The starting design is a 71-residue minibinder of three helices, modelled against a HEPN AbiU2-like domain-containing protein from Gammaproteobacteria. All structures are computed, and every effect comes from comparing predicted interfaces rather than from measurement.

Target sequence: MEHRVKKVRAYSTAMISRLIIADRKLALLNPLLNDSDLIHKWDHSYGGHGLELMRITMYLDIVRELAAISFDRGNTSPSIFNILELISSKPLLEALKRDYCKPTTITWVNDVDPESRAFWEERHKERDLGDKSQRFDEHYHKAKKLFSELKGKDLHHKMRNVRNKLVAHYEMRQDGTEPRLADPKDFNLKWGDVESYFEELKPIIVELVLLISNEAYALDLFREDHERISRDFWKL

Starting design: MDEDDFVELMIDKVKQLFAKYSKKSKKYDYDKFEDIMNEVSKFLADMDEDEQDRLMKVVRKLIKKFWEKSQ

Computed backbone of the complex, before any changes:
């Protein structure tokens, strides 16, 4: 049991790490899609052909990343699908729940003087955070519900089709009598759909990381810093 | 005042983290930002929404100051 808990916690850590990287990629792509001054500058130059290639390349790479995070079924892939399959094991889920319900051992208080540590520990014991067992069940139910709802959405089906047919391998299409390579338009996947799919994954992953690792990620602060990186990179 | 002791302890710890990184390097660095935010995520897990909002306001302000000093 202890090795299974370690495994799913490692998968949880990898999953949120990949989501944060995908957020940075979206922040880098956003000006290429939405900053009219940047777009206009490049549209009137020979370098505009490079911009066009960069946009589609980044777009498809983000599709690959979000698909991997969401629904990749490979045995070693830290996807939402695989993590939910792992914790559907009743013994593993109960082990995670027992750890979640334990009083938090706060390692950072070891860096403070004994009087401050004693004060903090007493305040922590007095805190009424509600029934932790019920909260764990709510986090688990919410993650499952949100993922089930996402899988039923047209957006999910479009993401899966583009991943399978354009990112994993190339596919030809018959366009009248003129065969050609398939592209994202064939599957009605728009520029903004990738960001919308990312936004659908966020609450699912936040719930899973909280119940598996007892960590609450402030993803909006990561986005703010990724936007700083993007503005600096594009000289905006 | 005494009703805010838990959040005030967390705020003080976050300020200590920022001061520690500022002493080691004056340059704002994404790796240091990430390290700080990974620690903050552990603090936030034990907080309700109101406590989280209060800590996050301070964290955002500290990040902005650190970024501005390194520019």
């Amino acid at each position: 049991m202890e090795h299974r808990v370690k495994k799913v916690r490692a998968y949880s850590t990898a999953m949120i790490s990949r989501l944060i990287i995908a957020d940075r990629k979206l922040a880098l792509l956003n000006p290429l899609l939405n900053d009219s001054d940047l777009i206009h500058k490049w549209d009137h130059s020979y370098g505009g052909h490079g911009l066009e290639l960069m946009r589609i390349t980044m777009y498809l790479d983000i599709v690959r990343e979000l698909a991997a995070i969401s629904f990749d079924r490979g045995n070693t892939s830290p996807s939402i699908f695989n993590i939910l399959e792992l914790i559907s094991s009743k013994p593993l889920l109960e082990a995670l729940k027992r750890d979640y319900c334990k009083p938090t051992t706060i390692t950072w208080v070891n860096d403070v003087d004994p009087e401050s540590r004693a004060f903090w520990e007493e305040r922590h014991k007095e805190r009424d955070l509600g029934d932790k067992s019920q909260r764990f069940d709510e986090h688990y139910h919410k993650a499952k519900k949100l993922f089930s709802e996402l899988k039923g959405k047209d957006l999910h089906h479009k993401m899966r089709n583009v991943r399978n047919k354009l990112v994993a391998h190339y596919e030809m299409r018959q366009d009248g009598t003129e065969p050609r390579l398939a592209d994202p338009k064939d599957f009605n996947l728009k520029w903004g759909d990738v960001e919308s799919y990312f936004e659908e994954l966020k609450p699912i992953i936040v719930e899973l990381v909280l119940l598996i690792s007892n960590e609450a990620y402030a993803l909006d602060l990561f986005r703010e810093d990724h936007e700083r990186i993007s503005r600096d990179f594009w000289k905006l | 005042m005494d009703e805010d002791d838990f959040v005030e302890l967390m705020i003080d710890k976050v300020k200590q983290l920022f001061a520690k990184y500022s002493k080691k390097s004056k340059k704002y660095d994404y790796d240091k930002f990430e390290d700080i935010m990974n620690e903050v995520s552990k603090f936030l897990a034990d907080m309700d929404e109101d406590e989280q909002d209060r800590l996050m306001k301070v964290v955002r302000k500290l990040i902005k100051k650190f970024w501005e000093k390194s520019q």

The binder's first helix rests against target Trp108 and Trp120. Its second runs along the target loop from Asn214 to Ala218, where binder Ser41 makes a backbone hydrogen bond with Ala216, and presents Tyr30, Phe33 and Met37 to the target helix that follows. Its third covers target Leu221 and forms salt bridges with Arg127, Asp220 and Glu224. Mutations are always on the binder, and each trial is compared with the working design, the best so far.

## Trial 1: positions 6, 38 and 59

Tyrosine in place of Phe6, histidine in place of Asn38 and glutamine in place of Val59 are together annotated as affinity-enhancing in the prediction. Tyr6 keeps target His124 and Arg127 but leaves Trp120, which binder Met1 now reaches. His38 retains the hydrogen bond to target Tyr217 and adds ring contact, while Gln59 stays on target Leu221. Binder Leu9 and Leu44 also gain target Trp108 and Ala216, respectively. No mutation can be credited alone, and all three enter the working design.

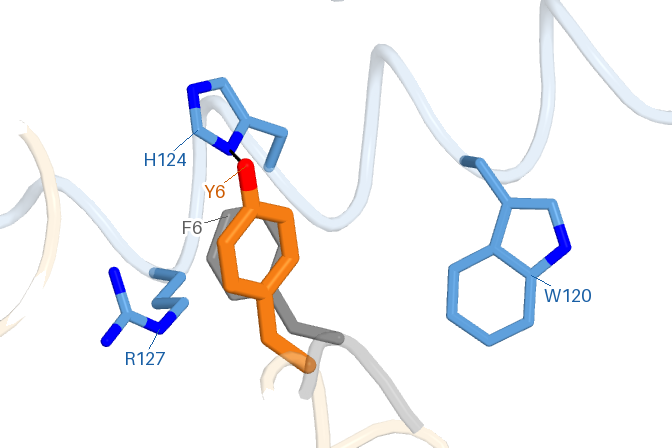
Tyrosine in place of Phe6 beside target Trp120, His124 and Arg127, with the old side chain gray, the new one orange and target residues blue. Throughout, dashed lines are the polar contacts of just the one model drawn; the description keeps to bonds found in a majority of the models.

## Trial 2: positions 9 and 44

Our model suggests that phenylalanine in place of Leu9 with aspartate in place of Leu44 greatly hinders recognition of the target. Phe9 keeps target Trp120 but loses Trp108. Leu44 lies against target Ala216 and Ala218, whereas Asp44 only grazes its neighbours. A carboxylate probably suits these small nonpolar residues poorly. Neither mutation is kept.

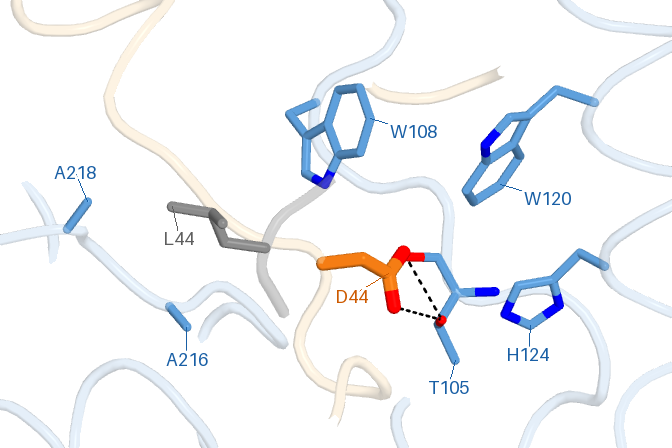
Aspartate in place of Leu44, with target Trp108, His124, Ala216 and Ala218.

## Trial 3: positions 9, 10 and 28

The variant with phenylalanine in place of Leu9, isoleucine in place of Met10 and lysine in place of Tyr28 has sharply decreased predicted affinity. Phe9 and Ile10 both leave target Trp108, meeting Val112 and Ile106 instead. Lys28, despite its complementary charge, replaces neither the tyrosine's hydrogen bond nor its ring contact with target Asp225. Either region could be responsible, and the variant is set aside.

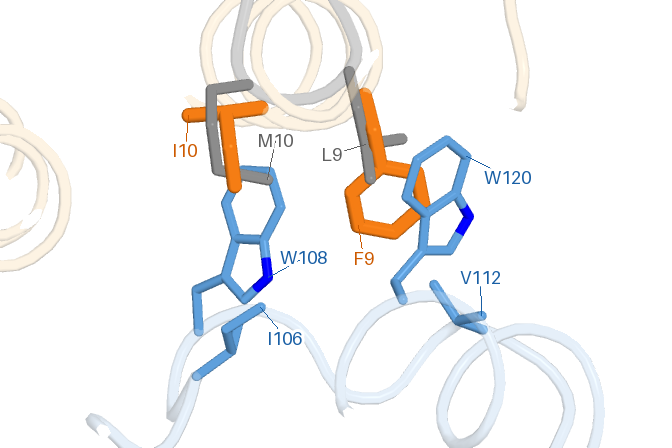
Phenylalanine in place of Leu9 and isoleucine in place of Met10, with target Ile106, Trp108, Val112 and Trp120.

## Trial 4: positions 16, 38 and 42

Lysine in place of Gln16, tyrosine in place of His38 and arginine in place of Lys42 are annotated as roughly neutral for predicted affinity. Positions 16 and 42 have only glancing contacts to lose. Tyr38 still leans on target Tyr217 without the hydrogen bond, which suggests that bond is dispensable. The working design stands.

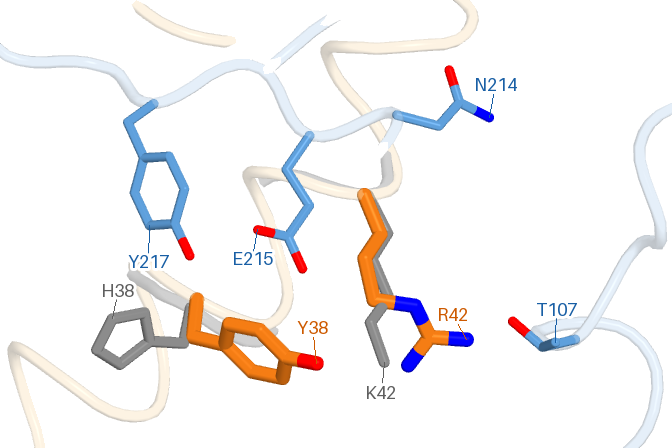
Tyrosine in place of His38 and arginine in place of Lys42, near target Asn214, Glu215 and Tyr217.

## Trial 5: positions 33 and 59

Our model suggests that tyrosine in place of Phe33 with methionine in place of Gln59 hinders recognition. Tyr33 keeps target Phe222 and Asp225 and adds a hydrogen bond to the Leu221 backbone, while Met59 stays on Leu221. These local contacts do not explain the decline, although binder Leu9 and His38 lose packing elsewhere. Both mutations are dropped.

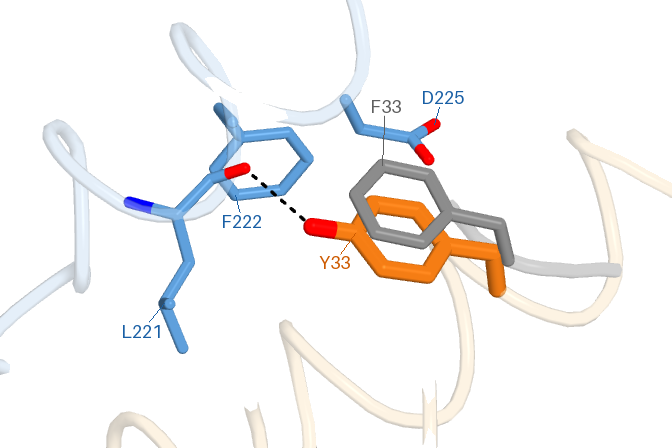
Tyrosine in place of Phe33, with target Leu221, Phe222 and Asp225.

## Trial 6: positions 3, 39 and 69

With aspartate in place of Glu3, proline in place of Glu39 and alanine in place of Lys69, predicted affinity falls steeply. The binder can no longer be placed reliably, although Glu3 only brushes the target and the other two have no lasting contact. Proline lacks the amide hydrogen a helix needs and may disrupt the second helix, but its effect is not isolated. None is retained.

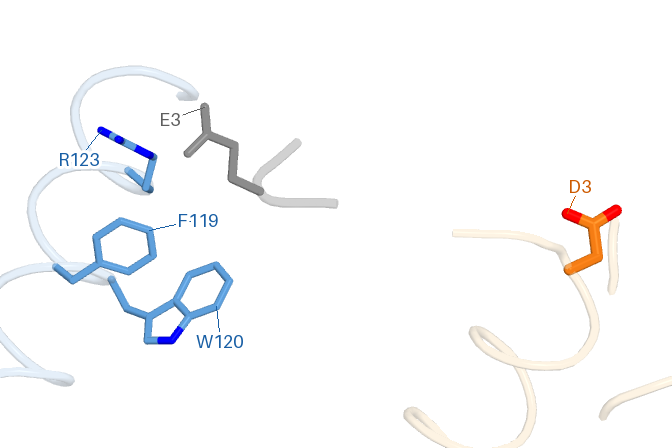
Aspartate in place of Glu3, laid onto the earlier design's pose, near target Phe119, Trp120 and Arg123.

## Trial 7: positions 10, 56 and 60

Phenylalanine in place of Met10, tyrosine in place of Met56 and phenylalanine in place of Arg60 are annotated as strongly reducing predicted affinity. No dependable binding arrangement emerges. The original flexible chains fit against target Trp108, Ala218 and Leu221, where rigid rings may be too bulky, and phenylalanine cannot reproduce Arg60's salt bridge to target Glu224. The working design is unchanged.

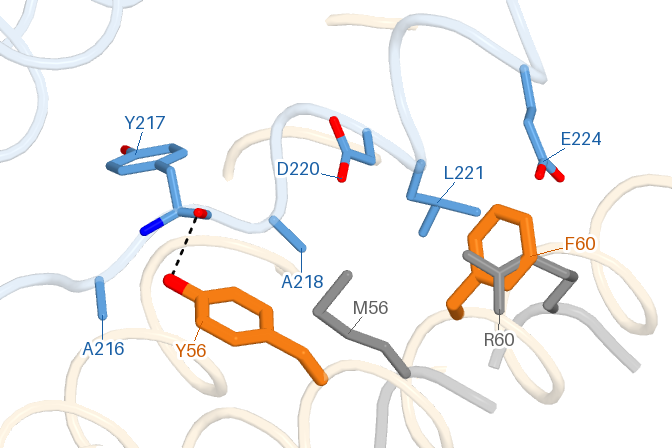
Tyrosine in place of Met56 and phenylalanine in place of Arg60, with target Ala218, Asp220, Leu221 and Glu224.

## Trial 8: positions 37 and 59

Our model suggests that glutamate in place of both Met37 and Gln59 severely hinders recognition. The binder's position becomes uncertain. Both original residues touch target Leu221, and Met37 also meets Phe222. Two negative charges probably fare badly on this hydrophobic patch flanked by acidic residues, and neither is adopted.

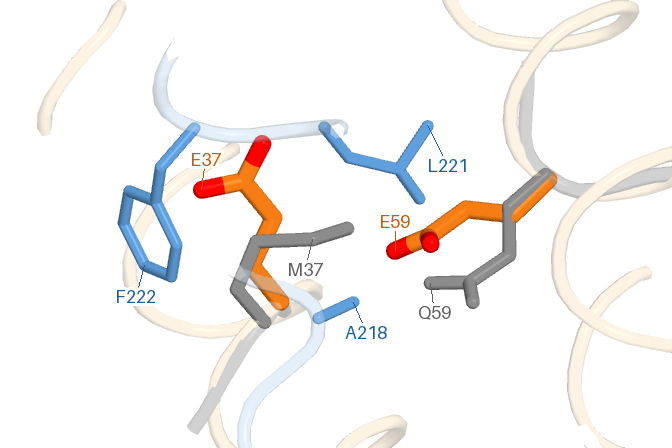
Glutamate in place of Met37 and Gln59, laid onto the earlier design's pose, with target Ala218, Leu221 and Phe222.

## Trial 9: positions 30 and 37

The variant with glutamate in place of Tyr30 and isoleucine in place of Met37 shows a large decrease in predicted affinity. Glu30 forms a salt bridge with target Arg24 and still hydrogen-bonds to His226, but loses the ring's packing against His226 and Ile229 and approaches the like-charged Asp225. Ile37 keeps methionine's partners, making position 30 the likelier cause. The binder shifts, and the variant is discarded.

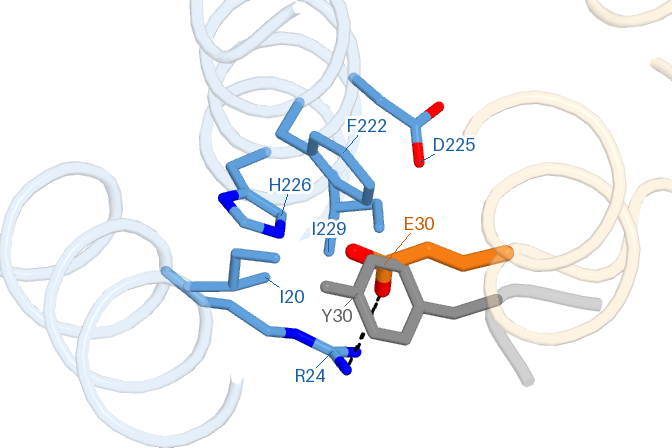
Glutamate in place of Tyr30, with target Arg24, Asp225, His226 and Ile229.

## Trial 10: positions 3 and 6

Aspartate in place of Glu3 with phenylalanine in place of Tyr6 is annotated as greatly lowering predicted affinity. Asp3 gains a salt bridge to target Arg123, but the binder moves: Phe6 trades target His124 and Arg127 for Phe119, and binder Leu9 and Met10 leave Trp108. Since Phe6 reaches His124 and Arg127 in the starting design, the missing hydroxyl is unlikely to explain everything. Neither mutation is kept.

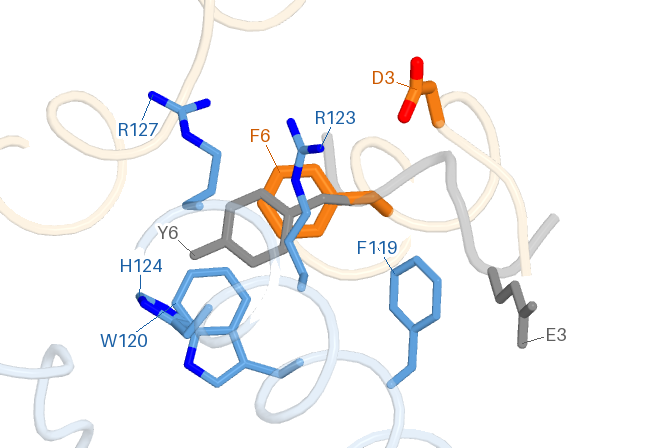
Phenylalanine in place of Tyr6 and aspartate in place of Glu3, with target Phe119, Arg123, His124 and Arg127.

## Trial 11: positions 41, 45 and 51

Our model suggests that lysine in place of Ser41, glutamine in place of Ala45 and aspartate in place of Glu51 greatly impair recognition. No trustworthy complex is obtained. Ser41 and Ala45 sit close against the target loop, so longer chains may prevent the backbone hydrogen bond to Ala216. The shorter Asp51 may also fall short of target Arg127. All three are set aside.

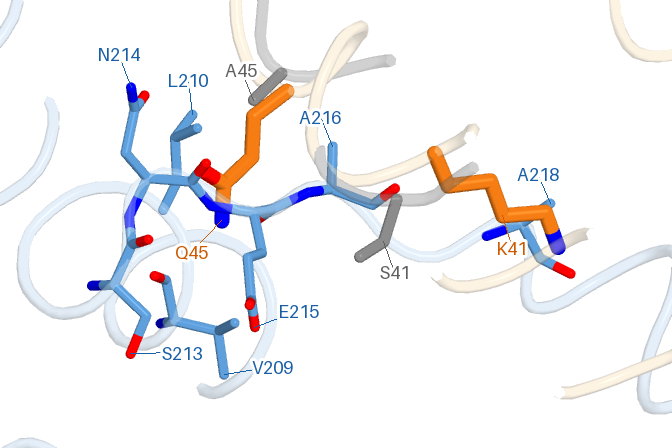
Lysine in place of Ser41 and glutamine in place of Ala45, laid onto the earlier design's pose, near target Asn214, Glu215 and Ala216.

## Trial 12: positions 6 and 28

With serine in place of Tyr6 and lysine in place of Tyr28, predicted affinity drops far below that of the working design. The binder finds no convincing placement. One removed ring lies against target His124 and Arg127 and the other against Asp225, so the pair may anchor opposite ends of the interface. Both tyrosines stay.

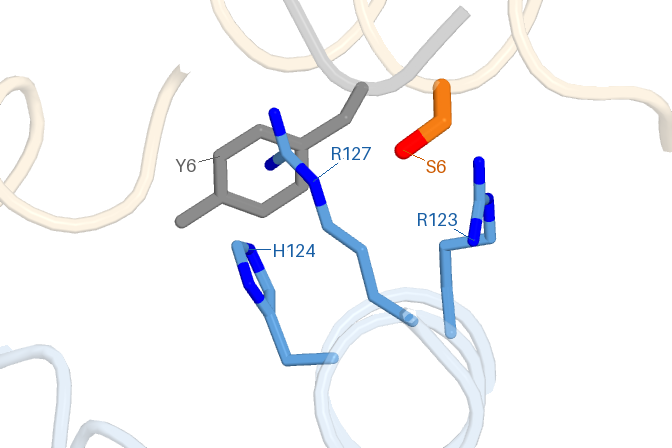
Serine in place of Tyr6, with target Arg123, His124 and Arg127.

## Trial 13: positions 10 and 59

Serine in place of Met10 with threonine in place of Gln59 is annotated as about neutral for predicted affinity. Ser10 only skims target Trp108, while Thr59 maintains contact with target Leu221 and binder Ile63 joins it there. Losses and gains may cancel, or both positions may be tolerant. The working design stands.

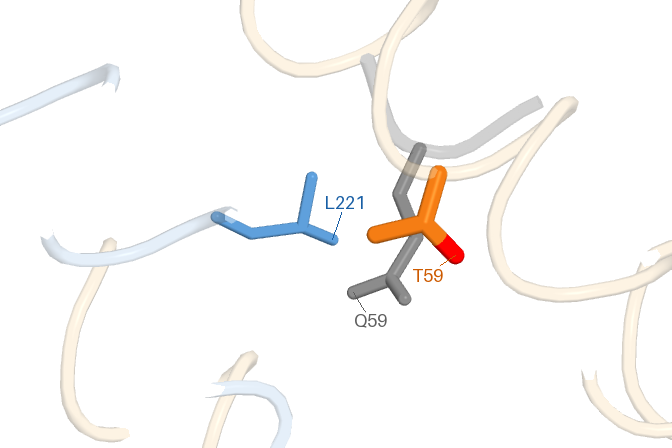
Threonine in place of Gln59 beside target Leu221.

## Trial 14: positions 56 and 59

Our model suggests that valine in place of Met56 with threonine in place of Gln59 enhances recognition. Val56 gives up target Ala218, but both new residues touch Leu221, as binder Ile63 again does. Compact, branched side chains may let the third helix settle more snugly there. Binder His38 also switches its hydrogen bond from target Tyr217 to Glu215. Neither mutation is tested alone, and both enter the working design.

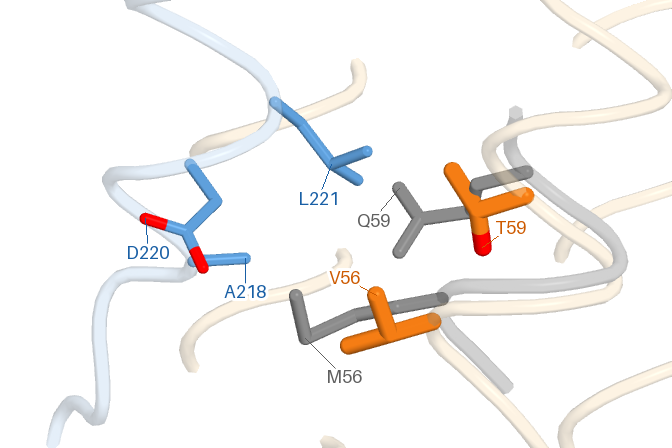
Valine in place of Met56 and threonine in place of Gln59, with target Ala218, Asp220 and Leu221.

## Trial 15: positions 33 and 42

The variant with tyrosine in place of Phe33 and arginine in place of Lys42 has much lower predicted affinity. Arg42 gains a salt bridge to target Glu215, but Tyr33 loses its hold on target Phe222 and Asp225. Arg42 is tolerated in trial 4, whereas both Tyr33 variants decline, suggesting that the hydroxyl is unwelcome even when it finds a hydrogen bond. The pair is rejected.

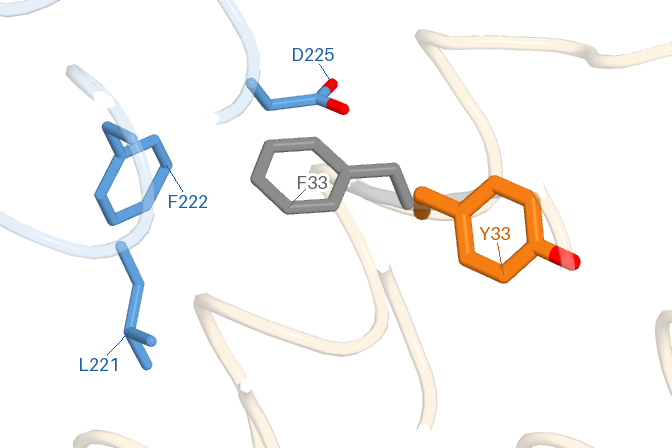
Tyrosine in place of Phe33, with target Leu221, Phe222 and Asp225.

## The final design and the target's preferences

The best design comes from trial 14 and differs from the start by Tyr6, His38, Val56 and Thr59. Its interface is confidently modelled, and its predicted binding is improved.

Final design: MDEDDYVELMIDKVKQLFAKYSKKSKKYDYDKFEDIMHEVSKFLADMDEDEQDRLVKVTRKLIKKFWEKSQ

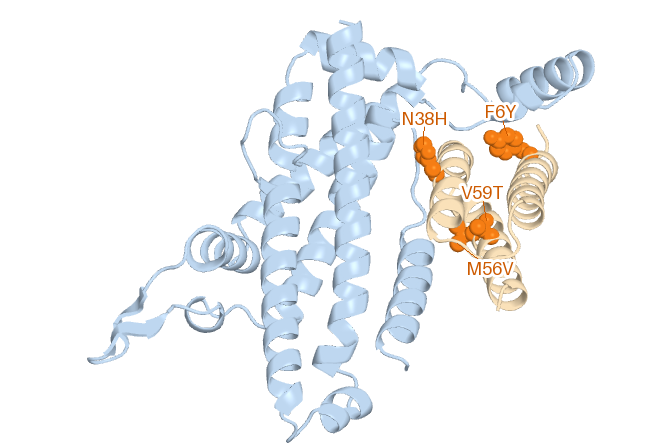
The final complex, with the target pale blue, the binder pale orange and side chains that differ from the start as orange spheres.

Because mutations come in groups, preferences at single positions remain inferences. The predictions favor uncharged cover for target Leu221 and Phe222, from binder Phe33, Met37, Ile63 and compact residues at 56 and 59. They favor tyrosines at binder positions 6, 28 and 30, facing target His124 and Arg127, Asp225, and His226, respectively. Against the target loop they favor small residues at 41 and 45 and leucine at 44, and near the target tryptophans, leucine at 9. Binder Glu51 and Arg60 supply salt bridges to target Arg127 and Glu224, while positions 16, 38 and 42 appear more forgiving.

The predictions disfavor acidic residues on the nonpolar patches, bulky rings at 9, 56 and 60, tyrosine at 33, proline within the second helix and possibly aspartate at 3. Throughout, they favor preserving close packing over gaining a salt bridge at its expense.